Target, N-acetylmuramoyl-L-alanine amidase from a Gammaproteobacteria bacterium: MRLGEVRFALVHHDACADTGFHYRITASGKTEACASESERVGRAHCIEIALEGDFSGRPPDDPQLKGLRALLLTLKQRYPRIAIGGHRQVRGEKTTCPGRRFPLRELLDWSRSGLLAERDAALEADVERQYRPPN

Starting minibinder: QFNFSEEDIDAIADILWEEGIFNEEEIKEFVKYLAAKYPGYEDKFEEFLELVLQRLSRLFLINIQ

Backbone model:
């Protein structure tokens, strides 16, 4: 079954029974490809991402979050309008996935600033090359 | 008449964001909790709840439809 237009990247813990996964991020931060992005493995329009672990009582370790952010940046470059979120944000679903201690607020803040920071860095470099002194 | 301003919605949204309340059921329960603190809202509770939830869902929820 084909996924169609990619609109969302959803983060899950890896024991989530409600979906398959395109990617799995190991506890140490390694990314494992589980299915082609052209294949529907869960929700329509969604890239489904699993994090190895249980985040109901503790957050992921920093290496795992770094691996997740690297994957999400790659997806954002491939699908510039992709919206990033956690499974529990999906309207109509009763779940705490990826877990109450998963730092979802921080991830969302990063997704807005990280992508802007890359664009801002490119803009800053461009301004430096094209600088004109004020008259 | 009872009306929510954008400032009221923003204040609620700030609290939800800081408390990490991103699930639809949790947002509903939080809004019900707030409404219970304002006795003037009893007569319009259902309208109030629906309007606030419609606005907050655009900010925090993912609609895949």
């Amino acid at each position: 079954m084909r996924l169609g237009e990619v609109r969302f990247a959803l983060v899950h813990h890896d024991a989530c029974a409600d979906t398959g996964f395109h990617y799995r991020i190991t506890a140490s931060g390694k990314t494992e490809a589980c299915a082609s992005e052209s294949e529907r493995v869960g929700r329509a329009h969604c890239i489904e991402i699993a994090l190895e672990g249980d985040f109901s009582g503790r957050p992921p370790d920093d290496p795992q979050l770094k691996g997740l952010r690297a994957l999400l940046l790659t997806l954002k470059q491939r699908y510039p309008r992709i919206a990033i979120g956690g499974h529990r944000q999906v309207r109509g679903e009763k779940t705490t996935c990826p877990g109450r201690r998963f730092p979802l607020r921080e991830l969302l803040d990063w997704s807005r600033s990280g992508l802007l920071a890359e664009r801002d860095a490119a803009l800053e470099a461009d301004v430096e090359r094209q600088y004109r002194p004020p008259n | 008449q009872f009306n929510f301003s954008e400032e009221d919605i923003d204040a609620i949204a700030d609290i939800l964001w800081e408390e990490g309340i991103f699930n639809e059921e949790e947002i509903k329960e939080f809004v019900k909790y707030l409404a219970a603190k304002y006795p003037g809202y009893e007569d319009k509770f259902e309208e109030f709840l629906e309007l606030v939830l419609q606005r907050l869902s655009r900010l925090f929820l993912i609609n895949i439809q």

All structures and effects on binding here are computed predictions, not measurements.

## Variant 1

If we make Y33->E in the binder's second helix, do we lose predicted affinity?

Result: No, we gain it. Neither tyrosine nor glutamate keeps steady contact with the target here, so the contacts do not explain the gain. The edit is carried forward, and this variant becomes the parent, the best design so far.

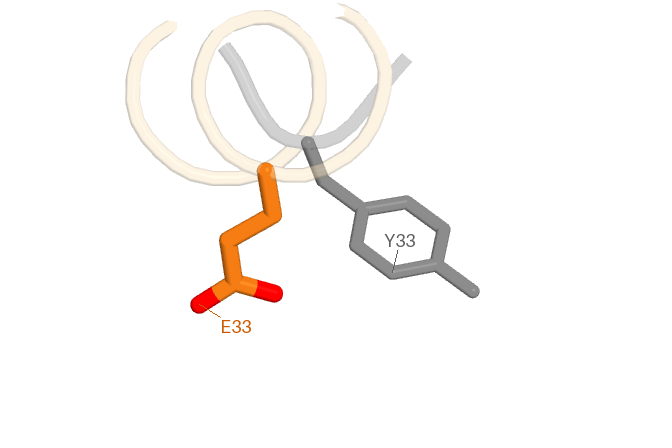
Y33->E, with the old side chain gray and the new one orange; target residues, blue in other close-ups, are too distant to draw. These views use one predicted model apiece and draw its polar contacts as dashes; the description keeps to bonds found in a majority of the models.

## Variant 2

True or false: E24->K, in the second helix, weakens predicted binding.

Result: True, by a wide margin. The parent's E24 lies against target R91, forms a salt bridge with it and hydrogen-bonds to the backbone of target G92. With lysine, the binder cannot be placed reliably, plausibly because a positive charge now faces the arginine.

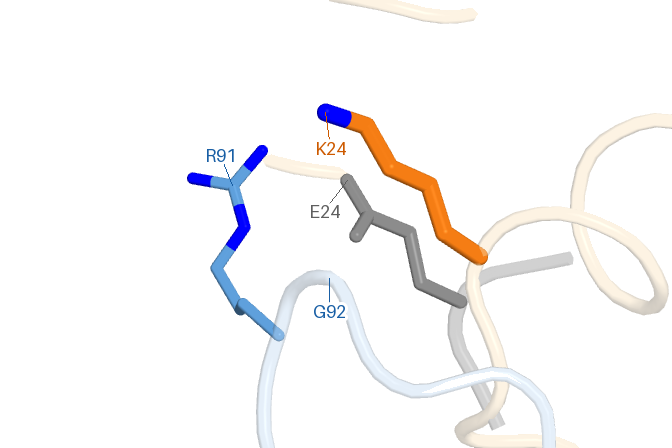
E24->K laid onto the parent's pose, beside target R91 and G92.

## Variant 3

Do W17->Y and F60->G undermine the parent's modelled binding?

Result: Yes, severely. In the parent, first-helix W17 rests on target R105, L108 and R112, while third-helix F60 hydrogen-bonds through its backbone to target Q89. The variant's placement is uncertain. A smaller ring may cover less surface, and glycine may loosen the helix, but the two effects cannot be separated.

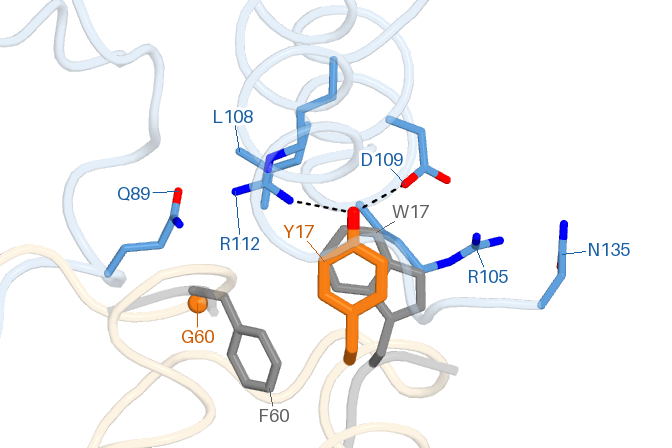
W17->Y and F60->G, with target Q89, R105, L108, D109 and R112.

## Variant 4

Imagine a binder that differs from the parent only by I64->W. How would its predicted affinity compare?

Result: It is far lower. I64, in the binder's tail, nestles among target F8, R43, C46 and V90, and its backbone hydrogen-bonds to target R7. Tryptophan yields no dependable complex, suggesting that it is too bulky for this largely hydrophobic spot.

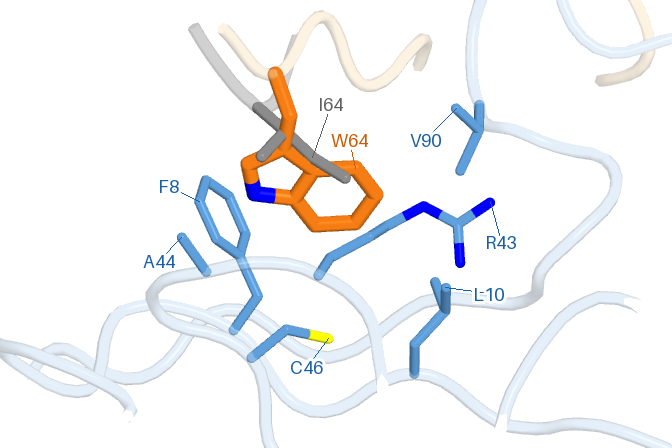
I64->W among target F8, R43, C46 and V90.

## Variant 5

Is E24->Q predicted to be a gain-of-affinity edit?

Result: No, it reduces predicted affinity. Glutamine keeps the hydrogen bond to the backbone of target G92 but loses both the salt bridge and the packing with target R91. Since the two side chains are similar in size, the negative charge probably matters.

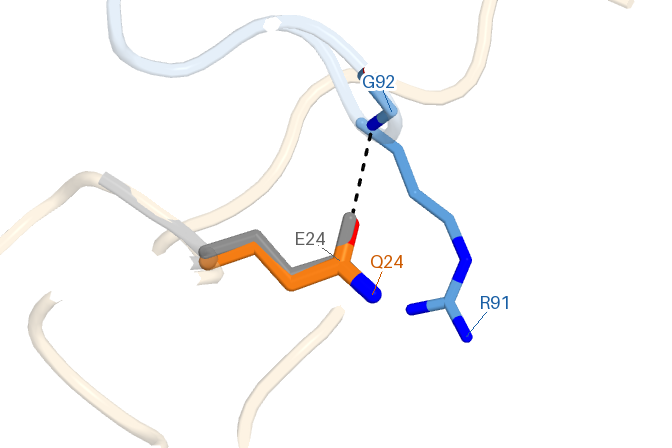
E24->Q beside target R91 and G92.

## Variant 6

If we make L61->G and I64->V in the tail, do we lose predicted affinity?

Result: Yes, it falls steeply. The parent's L61 leans on target R91, and its I64 sits against the patch around target F8 and V90. Both edits remove hydrophobic surface, which may be why no clear binding mode emerges, though neither can be blamed alone.

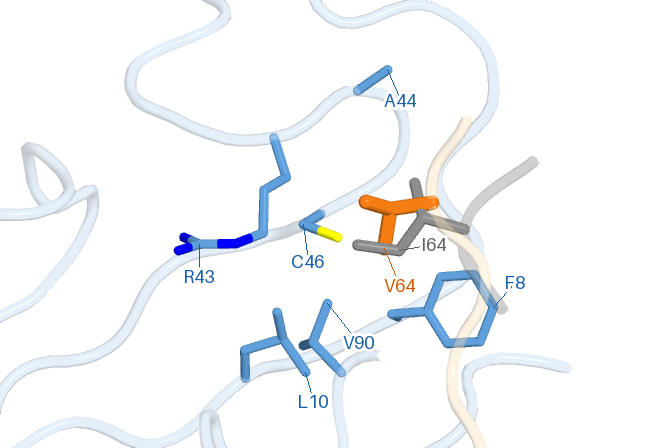
I64->V among target F8, R43, C46 and V90.

## Variant 7

True or false: E25->L, in the second helix, weakens predicted binding.

Result: False; predicted binding barely shifts. Leucine lies against target K94 as glutamate does, so this contact seems not to need a negative charge. Binder W17 also picks up a contact with target D109, without evident benefit. The edit is not kept.

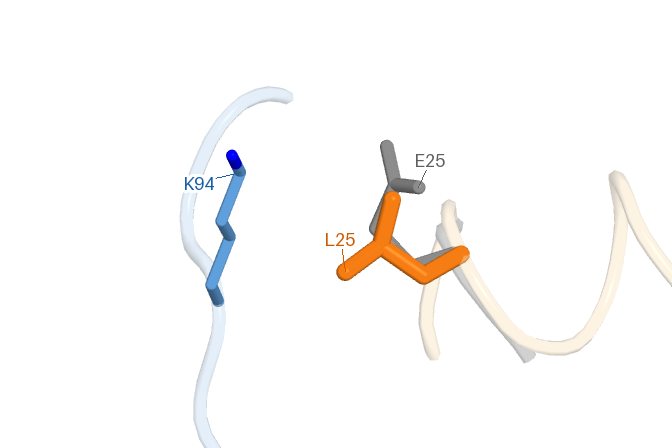
E25->L beside target K94.

## Variant 8

Does E24->A undermine the parent's modelled binding?

Result: Yes, greatly, and the binder's position becomes uncertain. Alanine's methyl group can form neither the salt bridge to target R91 nor the hydrogen bond to target G92. The milder loss with glutamine suggests that the hydrogen bond has value even without the charge.

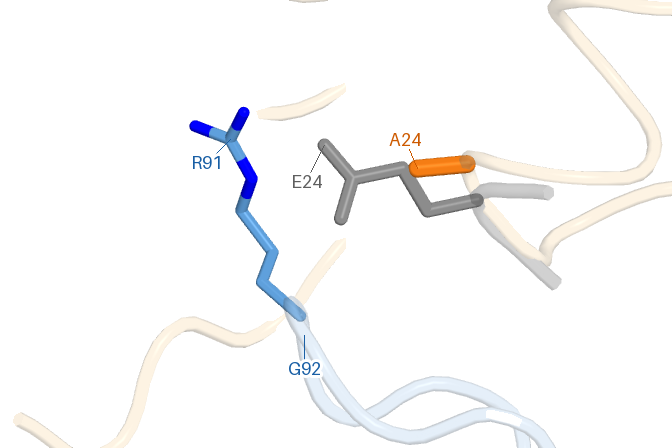
E24->A laid onto the parent's pose, beside target R91 and G92.

## Variant 9

Imagine the parent with only W17->Y and I62->K changed. How would its predicted affinity compare?

Result: It is much lower, with no reliable placement. The parent's tail residue I62 touches target F8, Q89 and V90 and pairs its backbone with those of target Q89 and R91. Lysine may be costly to bury there, but the smaller ring facing target R105 and L108 could also contribute.

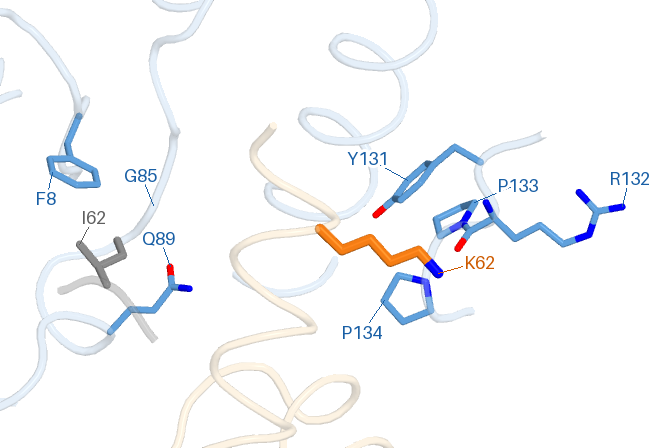
I62->K laid onto the parent's pose, near target F8, G85 and Q89.

## Variant 10

Do L61->W and I62->M together bring a predicted gain in affinity?

Result: No, they bring a large predicted loss. The parent's L61 meets target R91, and its I62 meets target F8, Q89 and V90. Both replacements are hydrophobic, yet the complex is poorly defined, so shape probably matters at one or both positions.

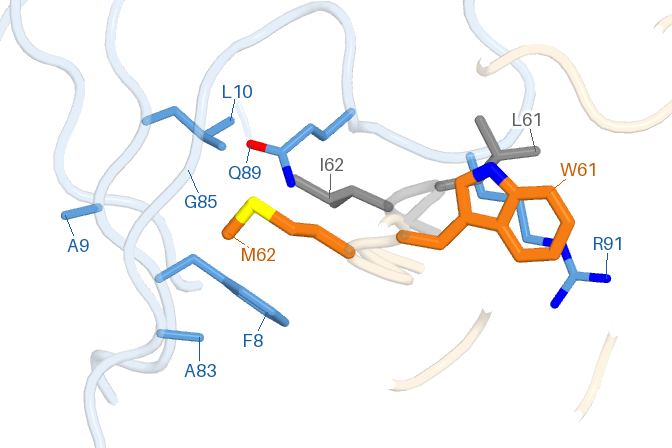
L61->W and I62->M, with target F8, L10, Q89 and R91.

## Variant 11

If we make F22->Y, in the loop after the first helix, do we lose predicted affinity?

Result: Yes, it falls. Either ring sits against target L104, R105 and L108, so the contacts do not explain the loss. One possibility is that the added hydroxyl is poorly accommodated beside the two leucines.

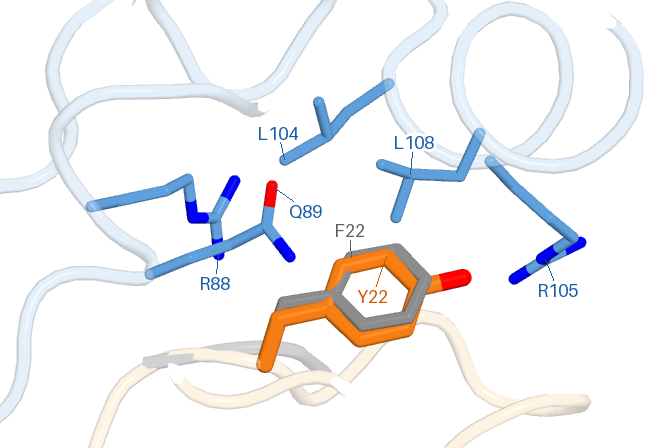
F22->Y among target R88, Q89, L104, R105 and L108.

## Variant 12

True or false: E18->R with I62->A weakens predicted binding.

Result: True, and sharply. The parent's E18, in the first helix, forms a salt bridge and a backbone hydrogen bond with target R105. Arginine would put like charges together, while alanine at binder position 62 would cover less of target F8 and V90. Either could explain why the variant has no trustworthy pose.

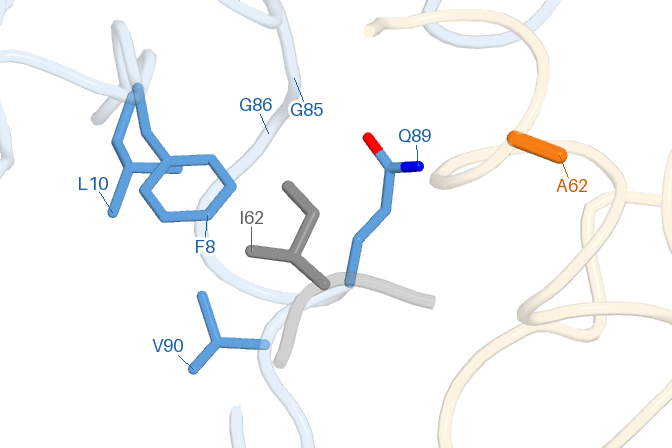
I62->A laid onto the parent's pose, near target F8, Q89 and V90.

## Variant 13

Does I62->S undermine the parent's modelled binding?

Result: Yes, badly. This edit alone leaves the binding mode in doubt. Serine could in principle keep the backbone hydrogen bonds to target Q89 and R91, so the likelier cause is the loss of isoleucine's hydrophobic contact with target F8 and V90.

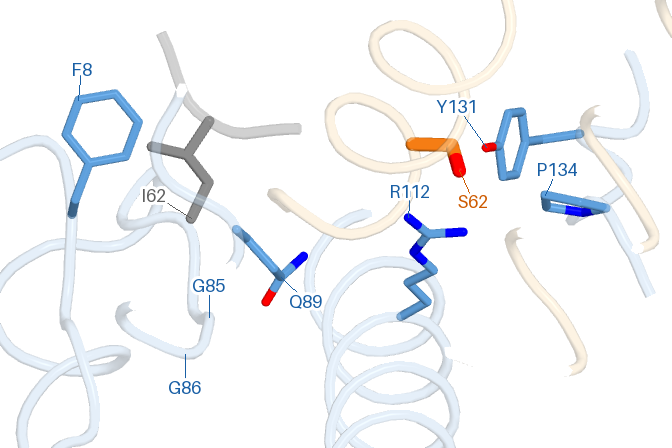
I62->S laid onto the parent's pose, near target F8, G85, G86 and Q89.

## Variant 14

Imagine a version that differs from the parent only by F22->L and F60->N. How would its predicted affinity compare?

Result: It is far lower, and no convincing complex forms. Leucine removes the ring lying against target L104, R105 and L108. Asparagine, a poor helix former, might disturb the binder's backbone bond to target Q89. Each edit's share is unknown.

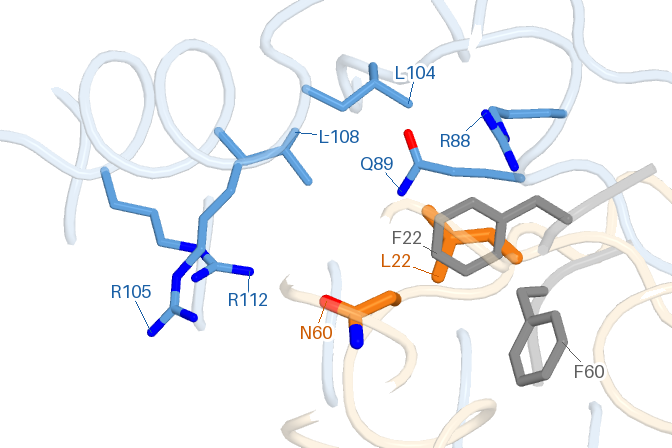
F22->L and F60->N, with target Q89, L104, R105 and L108.

## Variant 15

Is I62->E predicted to be a gain-of-affinity edit?

Result: No, predicted affinity drops heavily, and the pose is unresolved. Glutamate would bring a charge to where isoleucine meets target F8 and V90. Together with serine, and consistent with the paired lysine, methionine and alanine edits, this suggests a need for a well-fitting hydrophobic side chain.

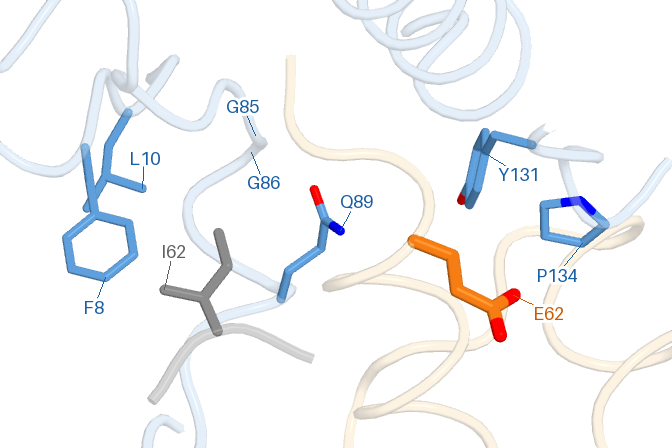
I62->E laid onto the parent's pose, near target F8, L10 and Q89.

## Variant 16

If we make E24->Y, do we lose predicted affinity?

Result: Yes, a great deal, and the binder's placement is unreliable. Tyrosine has no charge to offer target R91, and its ring probably cannot position a hydrogen bond to target G92 as glutamate and glutamine do.

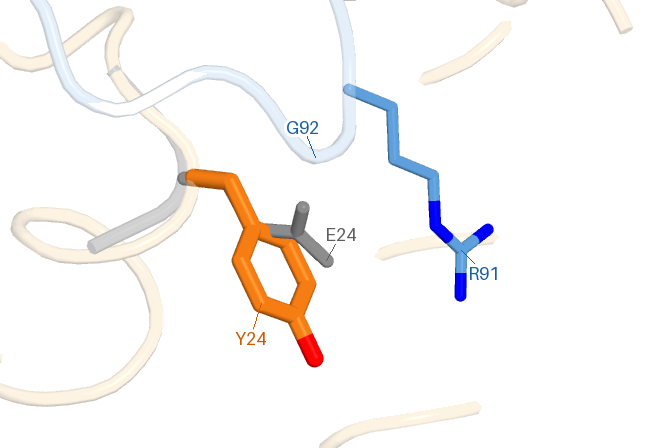
E24->Y beside target R91 and G92.

## Variant 17

True or false: W17->Y with L59->F weakens predicted binding.

Result: False, predicted binding becomes far stronger. Binder Y17 keeps tryptophan's contacts with target R105 and L108 and gives up R112, but now touches target D109 and hydrogen-bonds to its side chain and backbone. In the binder's third helix, F59 retains leucine's backbone hydrogen bond to target R112 and adds packing against it.

The edits may be complementary, with tyrosine supplying a hydroxyl while phenylalanine covers the arginine it leaves. Neither is tested alone, though the earlier losses involving W17->Y now look more likely to stem from its partner edits. Both edits join Y33->E in the new parent.

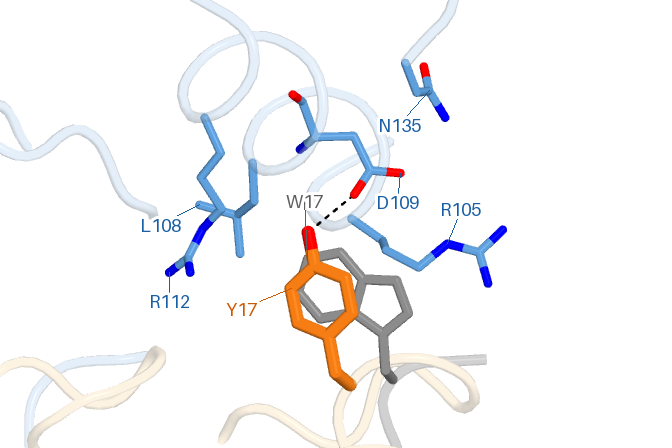
W17->Y with target R105, L108, D109 and R112.

## Variant 18

Do E18->Q and L53->A undermine the new parent's modelled binding?

Result: Yes, severely. Binder Q18 only grazes target R105, losing the salt bridge and backbone hydrogen bond, and third-helix A53 loses leucine's contact with target R91. Elsewhere, binder Y17 loses its contact with target L108 and its bond to the D109 backbone, and binder E24 loses its salt bridge to target R91. A new contact between binder L61 and target Q89 does not compensate. Either edit could be responsible.

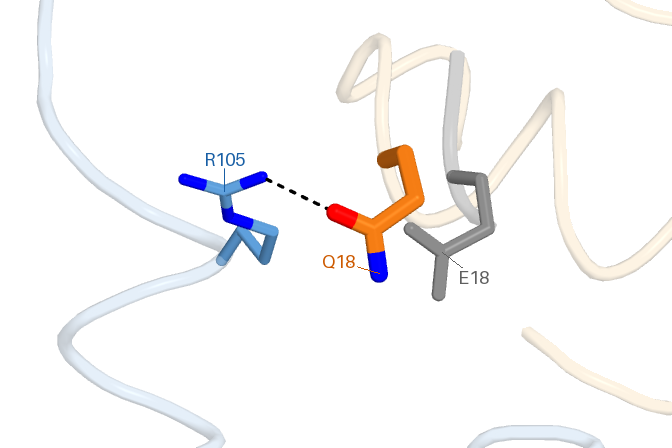
E18->Q beside target R105.

## Variant 19

Imagine the parent altered only by E18->M and L61->E. How would its predicted affinity compare?

Result: It is much lower. Binder M18 keeps the backbone hydrogen bond to target R105 but not the salt bridge, and binder E61 lies against target R91 without forming one. The pose shifts, and binder Y17 loses its packing with target R105 and D109 and its bond to the D109 backbone. Every variant lacking binder E18 fares poorly, which hints that its charge matters, but each carries a second edit.

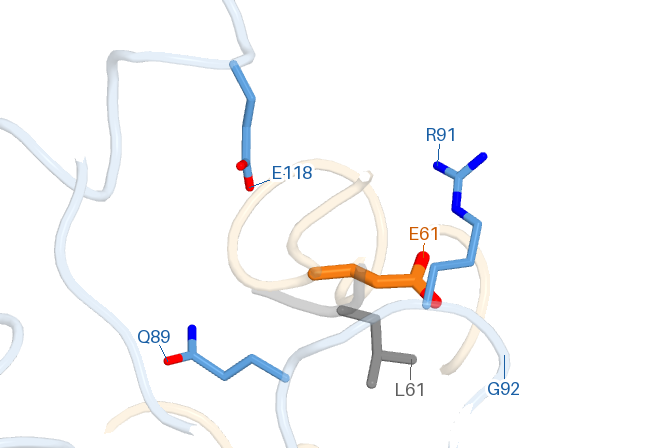
L61->E with the parent laid onto the new pose, near target Q89, R91 and G92.

## What this target wants

The best design is variant 17, which carries W17->Y, Y33->E and L59->F. It is predicted to bind far better than the starting design, and its interface is modelled with confidence.

Final sequence: QFNFSEEDIDAIADILYEEGIFNEEEIKEFVKELAAKYPGYEDKFEEFLELVLQRLSRFFLINIQ

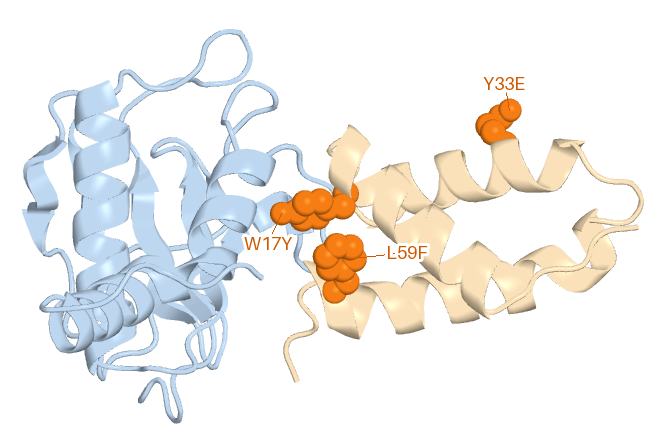
The final complex, with the target pale blue, the binder pale orange and side chains that differ from the start as orange spheres.

The predictions favor acidic side chains facing several of the target's arginines. The clearest case is binder E24, which engages target R91 and G92 and beats every replacement tried. Binder E18 pairs with target R105, with less direct support. Binder E26 pairs with target R100, and binder N23 hydrogen-bonds to the backbones of target R88, E93 and T95, though neither is tested.

Along the target helix spanning L104 to R112, they favor aromatic residues: phenylalanine at binder position 22, and Y17 together with F59. In the binder's tail they favor isoleucines at 62 and 64, against target F8 and V90, with backbone hydrogen bonds to target Q89 and R91. Binder leucines 53 and 61, against target R91, and F60 seem worth keeping, although they change only in paired edits. Binder position 25 accepts glutamate or leucine, and glutamate is preferred over tyrosine at 33 for reasons the contacts do not reveal.

The predictions disfavor neutralizing or reversing the charge at binder position 24, a polar or charged side chain at 62, tryptophan's bulk at 64 and an added hydroxyl at 22.